# Antibody Fv designs against a PF08876 domain protein

The target is a PF08876 domain protein from Coriobacteriales.

Target sequence: MSRTEKEMQESRQVPLTDFYLPALRDIPDVGLLLEQTCRLINGYLDPLGSVRLTPSMISNYVKQDIIDRPIKKLYYRNHVCDLIFVAIAKTVLQLDDIRSLLELQRAQYTREVAYQSFIELFSAAIKGTESISIDEDSELRQLLCELVSCCANQIHLEQRIRFILDKQSQGESA

Starting Fv: VH: QVQLQQSGAELMKPGASVKISCKATGYNFIYSLREWVKQRPGHGLEWIGEIYPADGDTNYNEKFKGKATFTADTSSNTAYMQLSSLTSEDSAVYYCARINYYHPPTSSYWGQGTSVTVSS VL: DIKMTQSPSSMYASLGERVTITCKASQDTVSLLSWFQQKPGKSPKTLIYRADVLEDGVPSRFSGSGSGQDYSLTISSLEYEDMGIYYCLQLLFIPPTFGSGTKLEIK

Predicted starting complex, target first:
Amino acid sequence: MSRTEKEMQESRQVPLTDFYLPALRDIPDVGLLLEQTCRLINGYLDPLGSVRLTPSMISNYVKQDIIDRPIKKLYYRNHVCDLIFVAIAKTVLQLDDIRSLLELQRAQYTREVAYQSFIELFSAAIKGTESISIDEDSELRQLLCELVSCCANQIHLEQRIRFILDKQSQGESA
Amino acid sequence: QVQLQQSGAELMKPGASVKISCKATGYNFIYSLREWVKQRPGHGLEWIGEIYPADGDTNYNEKFKGKATFTADTSSNTAYMQLSSLTSEDSAVYYCARINYYHPPTSSYWGQGTSVTVSS
Amino acid sequence: DIKMTQSPSSMYASLGERVTITCKASQDTVSLLSWFQQKPGKSPKTLIYRADVLEDGVPSRFSGSGSGQDYSLTISSLEYEDMGIYYCLQLLFIPPTFGSGTKLEIK
């Protein structure tokens, strides 16, 4: 285990070792207003630090055809799962690339399969499980594995920085 | 180990304002919602609202708009709630909390409470 | 606002008795519901989140169940330390709303 990996493992007393995202069927499908949708998604993402959406970001993704339009101003399960993907992918990708990636996934998989695969891959990456098998023939799956690794690294780096700064602030306040 | 430490009890005159503090230790303050809850005898618990310290974004229960104002100081890991134009109906115990509906136990914490008494 | 109707408002029970407290939401809250215990002079303490997931450090005699609009908290065998007031809280809709509370006393 490298020194960097050991330091990350020691910092895992942060909640990310227990992090997980909702399975598709556990996501509400009752129709939520924009503000309610935003609060729900941010609750799911909460342990990831600055990974967060605003209502204006969600509206922008609709305008740019990154996610489907709400139905009579209501957001449903499929909107929520796509927004979770966008919020995490946005840590390392530009919106145009995120749109293209979503389109590639929809061409090959149902939303259910694509979302469940994504949250399994991301969960492994954010928890620091290094052995993600890439024996998969699918180029898209290999791309998704690389994406979630980059997102997890960015998130861990931010949390490491916050941990260091919090220690300095508490020492100065003492 | 997460701890939320609130400021002490306040005895206030009607019409005054009071500011309650909530200092967080043991977790990432800047990226965690801080929720505020009112408890008055005979009226149970009421959610007042919340603040996200990183950007100062707030959500207020409509019932408390104009009464409560939230701020946060990221350099001291402290959230604040100010109550304005105090009346006897504002006499209560006020909690800061992190109430997470989804993630496991490391993210649901309550402060010890701050008693505010408004007397003429 | 989502109304949370909690029953009973108060109750007496014997040590070792099975106790059930119910909470009915005015709309489907999709199991985004928590249960809290508050002992006299203390802050609320989370017992259950997501309707049926036990918080760490909470005794296994506590359990939650339900979905949609109807939820229950059960204490399988009542102990003296379980006296207090129990609240449900829905967390799906803004504003989050609490039940009116159930005061549990031992005979």
């Amino acid at each position: 285990m490298s020194r960097t990996e050991k330091e990350m493992q020691e910092s895992r007393q942060v909640p990310l070792t227990d992090f997980y995202l909702p399975a598709l069927r556990d996501i509400p499908d009752v129709g939520l207003l924009l503000e309610q949708t935003c609060r729900l998604i941010n609750g799911y993402l909460d342990p990831l630090g600055s990974v967060r959406l605003t209502p204006s970001m969600i509206s922008n993704y609709v305008k740019q055809d990154i996610i489907d339009r709400p139905i009579k101003k209501l957001y449903y399960r499929n909107h929520v799962c796509d927004l979770i993907f966008v919020a995490i992918a946005k840590t390392v990708l530009q919106l145009d690339d995120i749109r293209s990636l979503l389109e590639l996934q929809r061409a090959q998989y149902t939303r259910e399969v694509a979302y469940q695969s994504f949250i399994e891959l991301f969960s492994a990456a954010i928890k620091g499980t290094e052995s993600i098998s890439i024996d998969e023939d699918s180029e898209l799956r290999q791309l998704l594995c690389e994406l979630v690794s980059c997102c997890a690294n960015q998130i861990h780096l931010e949390q490491r920085i916050r941990f260091i700064l919090d220690k300095q602030s508490q020492g100065e306040s003492a | 180990q997460v701890q939320l430490q609130q400021s002490g009890a306040e005895l206030m005159k009607p019409g005054a304002s009071v500011k309650i503090s909530c200092k967080a230790t043991g977790y990432n303050f800047i990226y965690s919602l801080r929720e505020w809850v009112k408890q008055r005898p005979g009226h149970g618990l009421e959610w007042i609202g919340e603040i996200y310290p990183a950007d100062g974004d707030t959500n207020y229960n409509e019932k408390f708009k104009g009464k409560a104002t939230f701020t946060a100081d990221t350099s001291s890991n402290t959230a604040y709630m100010q109550l304005s134009s105090l009346t006897s109906e504002d006499s209560a115990v006020y909690y800061c909390a992190r109430i997470n509906y989804y993630h496991p136990p490391t993210s649901s914490y309550w402060g010890q409470g701050t008693s505010v008494t408004v007397s003429s | 606002d989502i109304k949370m109707t909690q029953s009973p408002s108060s109750m007496y029970a014997s040590l070792g008795e099975r106790v059930t407290i119910t909470c009915k939401a005015s709309q489907d809250t999709v199991s985004l519901l928590s249960w809290f215990q508050q002992k006299p002079g203390k802050s609320p303490k989370t017992l259950i989140y997501r309707a049926d997931v036990l918080e760490d450090g909470v005794p296994s005699r506590f359990s939650g169940s339900g979905s949609g609009q109807d939820y229950s908290l059960t204490i399988s065998s009542l102990e003296y330390e379980d006296m207090g007031i129990y609240y449900c809280l829905q967390l799906l809709f803004i504003p989050p709303t609490f039940g009116s509370g159930t005061k549990l006393e031992i005979k």

All structures here, and all verdicts on whether a change helps or harms binding, come from computation rather than measurement.

## CDR-L3 and CDR-H3 on the Gln36–Tyr44 helix

With L:Leu92 to Thr and L:Ile94 to Leu, the binder's predicted hold on the target loosens sharply. (H: and L: mark the binder's heavy and light chains, each numbered sequentially; unprefixed residues are the target's.) In the starting design these CDR-L3 residues rest on the target, L:Leu92 against Leu32 and L:Ile94 against Glu35 and Arg39. The variant cannot be placed with confidence, so its contacts are unknown. Shorter, more polar threonine may be a poor substitute for leucine, but the two replacements cannot be separated. The starting design remains the current lead.

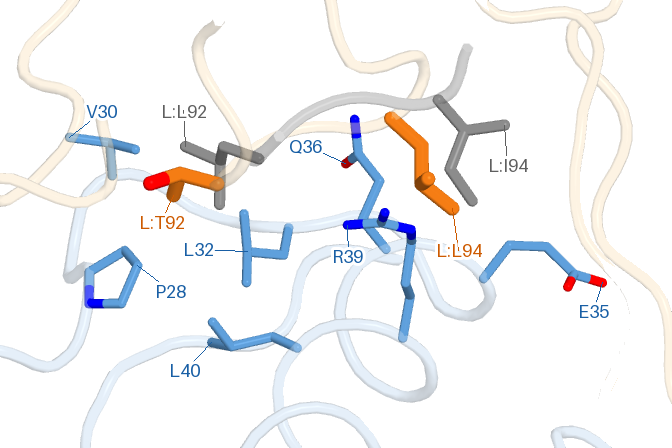
L:Leu92 to Thr and L:Ile94 to Leu near Leu32, Glu35, Gln36 and Arg39, with old side chains gray, new ones orange and target residues blue. These views use one predicted model apiece and draw its polar contacts as dashes; the text counts only contacts that most of the models share.

Carrying H:Ile30 to Tyr and H:Tyr102 to Ala, the binder is predicted to bind better than the current lead. In CDR-H1, isoleucine only grazes Arg162, whereas tyrosine packs against it, a pairing that suits an aromatic ring and a flat guanidinium group. In CDR-H3, H:Tyr102 spreads over Tyr20, Pro22 and Tyr44, while alanine sits against Gly43 and Tyr44, perhaps letting the loop approach the helix more closely. Elsewhere, L:Leu92 shifts from Leu32 to Gln36, and H:Glu35 loses its salt bridge to Arg39. Both replacements are kept.

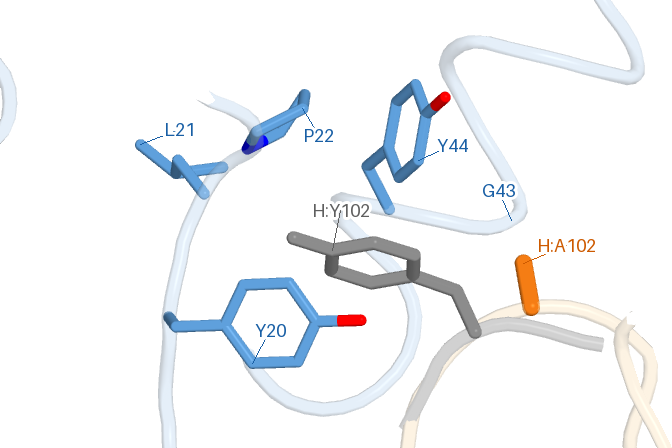
H:Tyr102 to Ala beside Tyr20, Pro22, Gly43 and Tyr44.

The variant with L:Leu92 to Gly and L:Pro96 to Tyr is classed as strongly affinity-reducing in the predictions. In the current lead, L:Leu92 lies against Gln36 and L:Pro96 just brushes Arg39. No reliable pose emerges for the variant. Removing the leucine side chain and exchanging a rigid proline for a bulky ring could each disturb CDR-L3. Neither is kept.

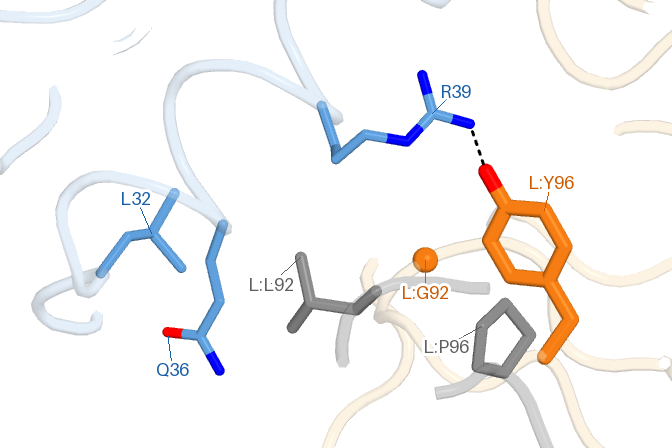
L:Leu92 to Gly and L:Pro96 to Tyr near Leu32, Gln36 and Arg39.

## CDR-H3 and its neighbours around Gly43

For H:Tyr52 to Asp with H:Tyr101 to Trp, predicted binding is severely impaired. H:Tyr52, in CDR-H2, hydrogen-bonds to the Gly49 backbone and leans on Arg52, while H:Tyr101 covers Arg39 and Gly43. The variant's position on the target is uncertain. Aspartate probably lacks the reach and flat surface of tyrosine, and tryptophan may crowd the helix. The current lead stands.

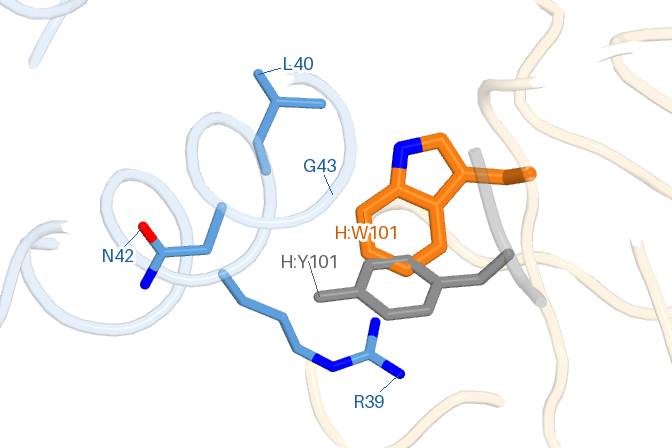
H:Tyr101 to Trp near Arg39, Leu40, Asn42 and Gly43.

With H:Tyr101 to Phe and H:Pro105 to Gly, the modelled grip becomes much weaker. Phenylalanine lies on Arg39 and Gly43 just as tyrosine does. Position H:105, also in CDR-H3, stays peripheral, trading faint contact with Val14 and Pro15 for faint contact with Val14 and Asp18. These contacts do not explain so large a drop, and the pair is dropped.

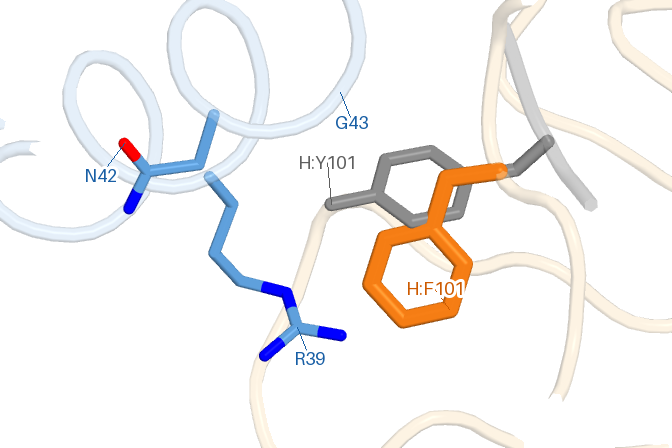
H:Tyr101 to Phe beside Arg39, Asn42 and Gly43.

Carrying H:Tyr30 back to Ile and H:His103 to Asn, the binder is expected to bind like the current lead. Isoleucine now packs on Arg162 too. H:His103 sits among Phe19, Tyr20, Tyr44 and Pro47 and hydrogen-bonds to the Tyr20 backbone. Asparagine gives up Phe19 but adds bonds to the Tyr44 backbone and, through its own main chain, to Gly43. H:Tyr31 also bonds to Glu158, H:Tyr101 bonds to the Gly43 backbone, and H:Pro105 meets Asp46. The extra contacts bring no net gain, so the current lead is retained.

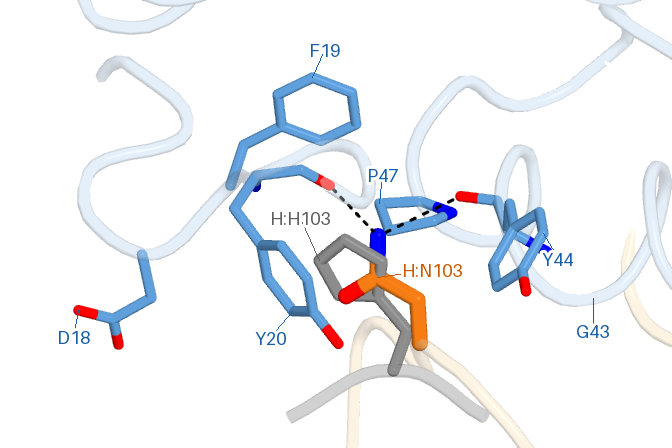
H:His103 to Asn among Phe19, Tyr20, Gly43, Tyr44 and Pro47.

For H:Tyr101 to Asp together with L:Pro96 to Ile, the computed verdict is a large loss of affinity. Aspartate gives up the packing on Arg39 and Gly43 and finds no lasting partner, despite the arginine's opposite charge. Isoleucine, like proline, only skims Arg39, and the salt bridge from H:Arg98 to Asp46 disappears. An unpaired charge here may be costly, though losing the proline could also matter. Neither goes forward.

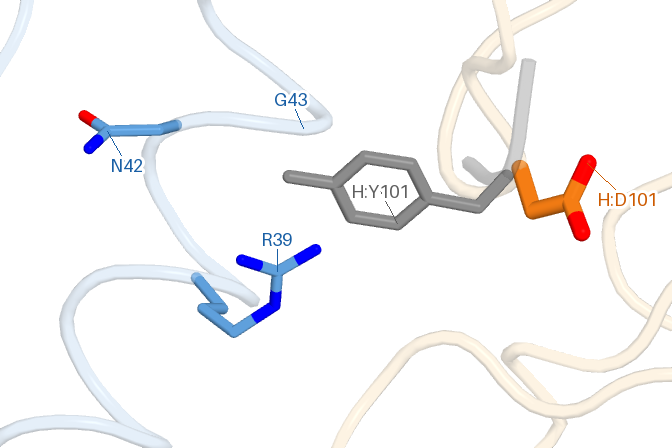
H:Tyr101 to Asp near Arg39, Asn42 and Gly43.

Binding-wise, the variant with H:His103 to Asn and L:Phe93 to Gln is predicted to be improved. Asparagine keeps the packing on Phe19, Tyr20, Tyr44 and Pro47 and bonds to the backbones of both tyrosines, a natural role for a small amide. In CDR-L3, phenylalanine rests on Gln36, whereas glutamine touches Gln36 and Arg39 only lightly, and may better suit these polar surroundings. H:Tyr101 gains a bond to the Gly43 backbone, while L:Arg50 loses its bond to Tyr20 and picks up packing on Tyr44. Since H:Asn103 gives no gain alongside H:Ile30, the benefit may depend on L:Gln93, H:Tyr30 or both. This variant becomes the current lead.

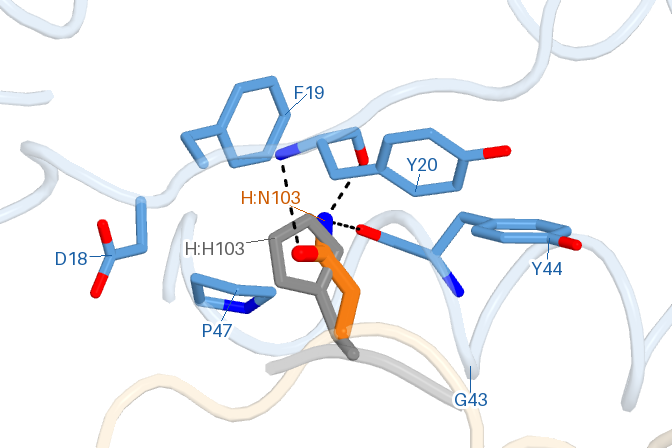
H:His103 to Asn with Asp18, Phe19, Tyr20, Tyr44 and Pro47.

With H:Arg98 to Asp and L:Leu32 to Ser, the predicted hold is essentially unchanged. The CDR-H3 salt bridge to Asp46 and the CDR-L1 packing on Leu40 both vanish, and neither new residue engages the target steadily. The H:Tyr101 bond to Gly43 and the L:Arg50 contact with Tyr44 go as well. The contacts do not explain this tolerance, which suggests that they contribute less than they appear to. The current lead stays.

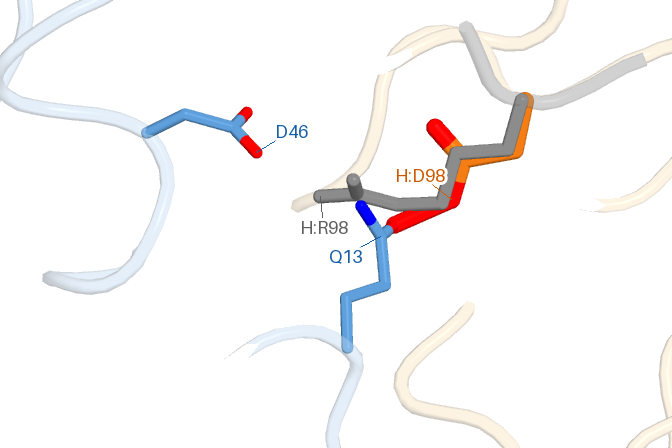
H:Arg98 to Asp near Gln13 and Asp46.

## The Gly49 loop and the rim of the site

Carrying H:Tyr31 to Phe and L:Leu92 to Gly, the binder is predicted to bind far worse than the current lead. H:Tyr31, in CDR-H1, nestles among Gly49, Ser50, Glu158 and Arg162, and L:Leu92 lies on Gln36. The variant has no trustworthy pose. Phenylalanine removes a polar group near Glu158, but glycine at L:92 recurs from an earlier large loss, making it a plausible cause. Both are discarded.

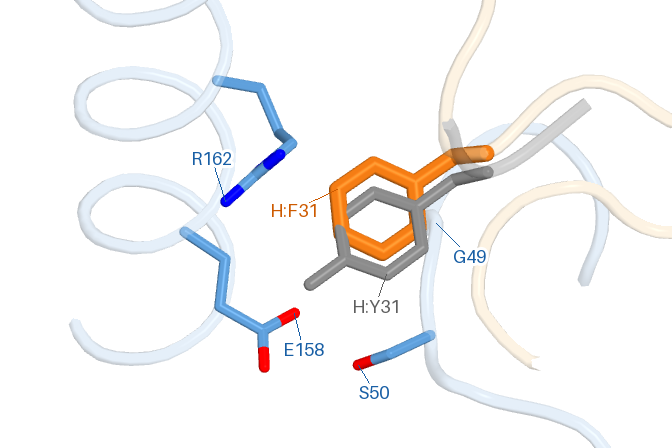
H:Tyr31 to Phe near Gly49, Ser50, Glu158 and Arg162, with the variant laid onto the earlier design's pose.

The combination of H:Tyr52 to Arg and L:Leu92 to Tyr is computed to reduce affinity greatly. The original residues engage Gly49 and Arg52, and Gln36, respectively; the new ones cannot be located reliably. Arginine might be repelled by Arg52, and tyrosine may not fit the space that leucine fills. The current lead is unchanged.

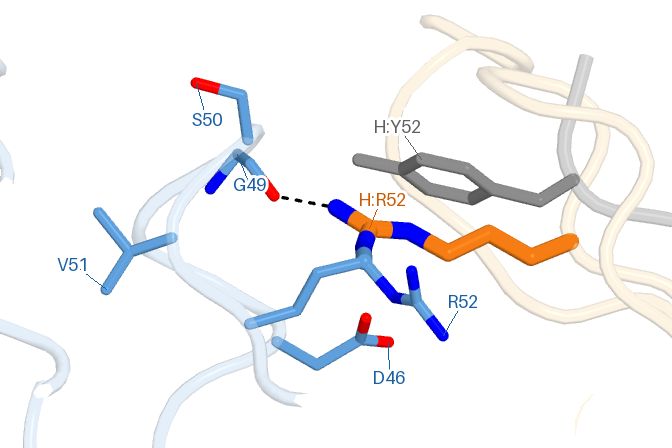
H:Tyr52 to Arg near Asp46, Gly49, Ser50 and Arg52.

For H:Arg34 to Met with H:Pro105 to Gly, modelled binding is improved. Neither residue at H:34, in CDR-H1, makes steady contact with the target, so any effect is probably indirect. H:Pro105 packs on Pro47, whereas glycine only brushes Leu16, Asp18 and Pro47. H:Tyr31 gains a bond to Glu158, and H:Tyr101 exchanges its bonds to the Arg39 and Gly43 backbones for packing and a bond with the Arg39 side chain. The loops may be settling differently. H:Gly105 is evidently acceptable here, which casts suspicion on H:Phe101 in their earlier pairing, although the background differs. Both replacements join the current lead.

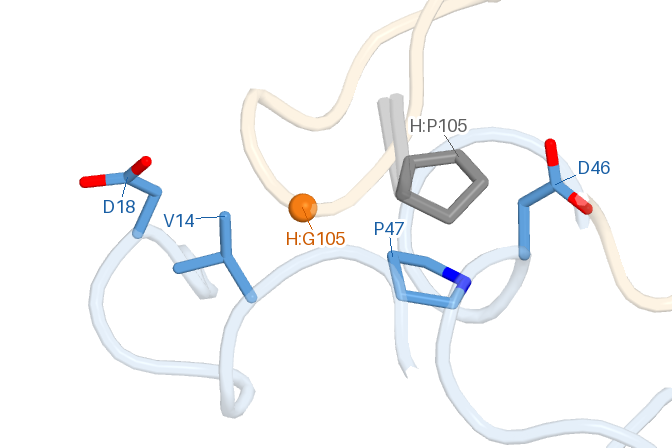
H:Pro105 to Gly near Val14, Asp18, Asp46 and Pro47.

With H:Tyr101 to Thr and L:Asp28 to Phe, the expected hold stays about the same. Threonine loses the bond and packing with Arg39 and only grazes Gly43. In CDR-L1, aspartate has slight contact with Val30, and phenylalanine has no steady contact. The ring at H:101 therefore seems dispensable in this background. Threonine, like tyrosine, is neutral and carries a hydroxyl, but the contacts do not show why it is tolerated. The pair is not adopted.

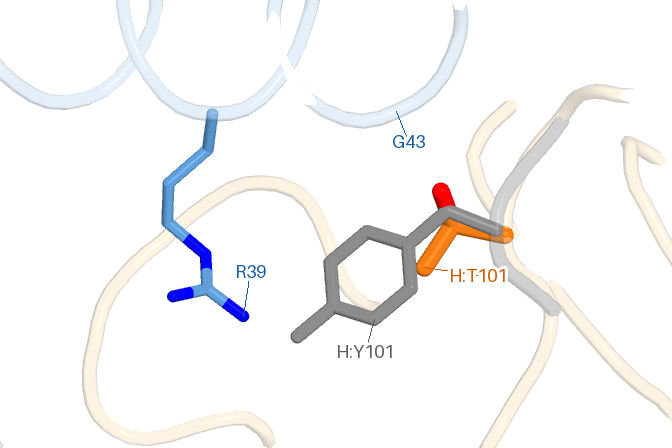
H:Tyr101 to Thr beside Arg39 and Gly43.

Carrying H:Tyr31 to His and L:Ile94 to Leu, the binder is predicted to match the current lead. Histidine keeps the packing on Gly49, Ser50, Glu158 and Arg162 but loses the bond to Glu158. Leucine retains Arg39 and adds packing and a main-chain bond with Glu35. Its acceptance here points to L:Thr92 as the likelier problem in the first variant. Neither replacement is kept.

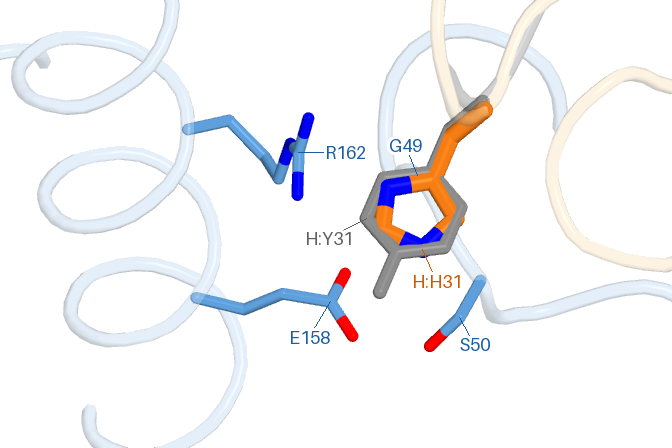
H:Tyr31 to His among Gly49, Ser50, Glu158 and Arg162.

## The whole interface

The best design carries H:Tyr30, H:Met34, H:Ala102, H:Asn103, H:Gly105 and L:Gln93. It is predicted to bind far better than the start, with a confidently modelled interface.

Final Fv: VH: QVQLQQSGAELMKPGASVKISCKATGYNFYYSLMEWVKQRPGHGLEWIGEIYPADGDTNYNEKFKGKATFTADTSSNTAYMQLSSLTSEDSAVYYCARINYANPGTSSYWGQGTSVTVSS VL: DIKMTQSPSSMYASLGERVTITCKASQDTVSLLSWFQQKPGKSPKTLIYRADVLEDGVPSRFSGSGSGQDYSLTISSLEYEDMGIYYCLQLLQIPPTFGSGTKLEIK

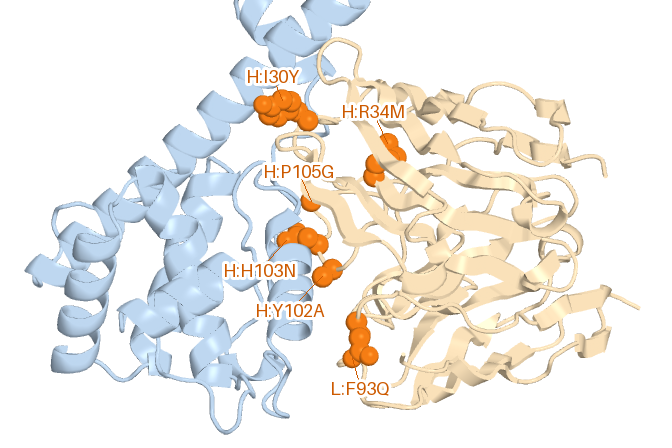
The final complex, with the target pale blue, the binder pale orange and side chains that differ from the start as orange spheres.

Because every variant pairs two replacements, preferences at single positions remain inferences. Along the Gln36–Tyr44 helix, the predictions favor leucine at L:92 against Gln36, with glutamine at L:93 bonding to it in the final model. Arg39 is held by an acid at H:50, the L:Leu91 backbone and an aliphatic residue at L:94. At H:101 they favor tyrosine and tolerate threonine. Around Tyr20, Gly43 and Tyr44, they favor a small residue at H:102 and an amide at H:103 that bonds to the target backbone.

The Gly49 loop and Glu158–Arg162 patch appear to suit polar aromatics: tyrosine at H:30 and H:52, and tyrosine or histidine at H:31. Methionine at H:34 and glycine at H:105 are favored together, while the Asp46 salt bridge seems optional.

The predictions argue most consistently against replacing L:Leu92, since threonine, glycine and tyrosine all accompany large losses. They also discourage a charge at H:52, tryptophan, phenylalanine or aspartate at H:101, and replacing L:Pro96.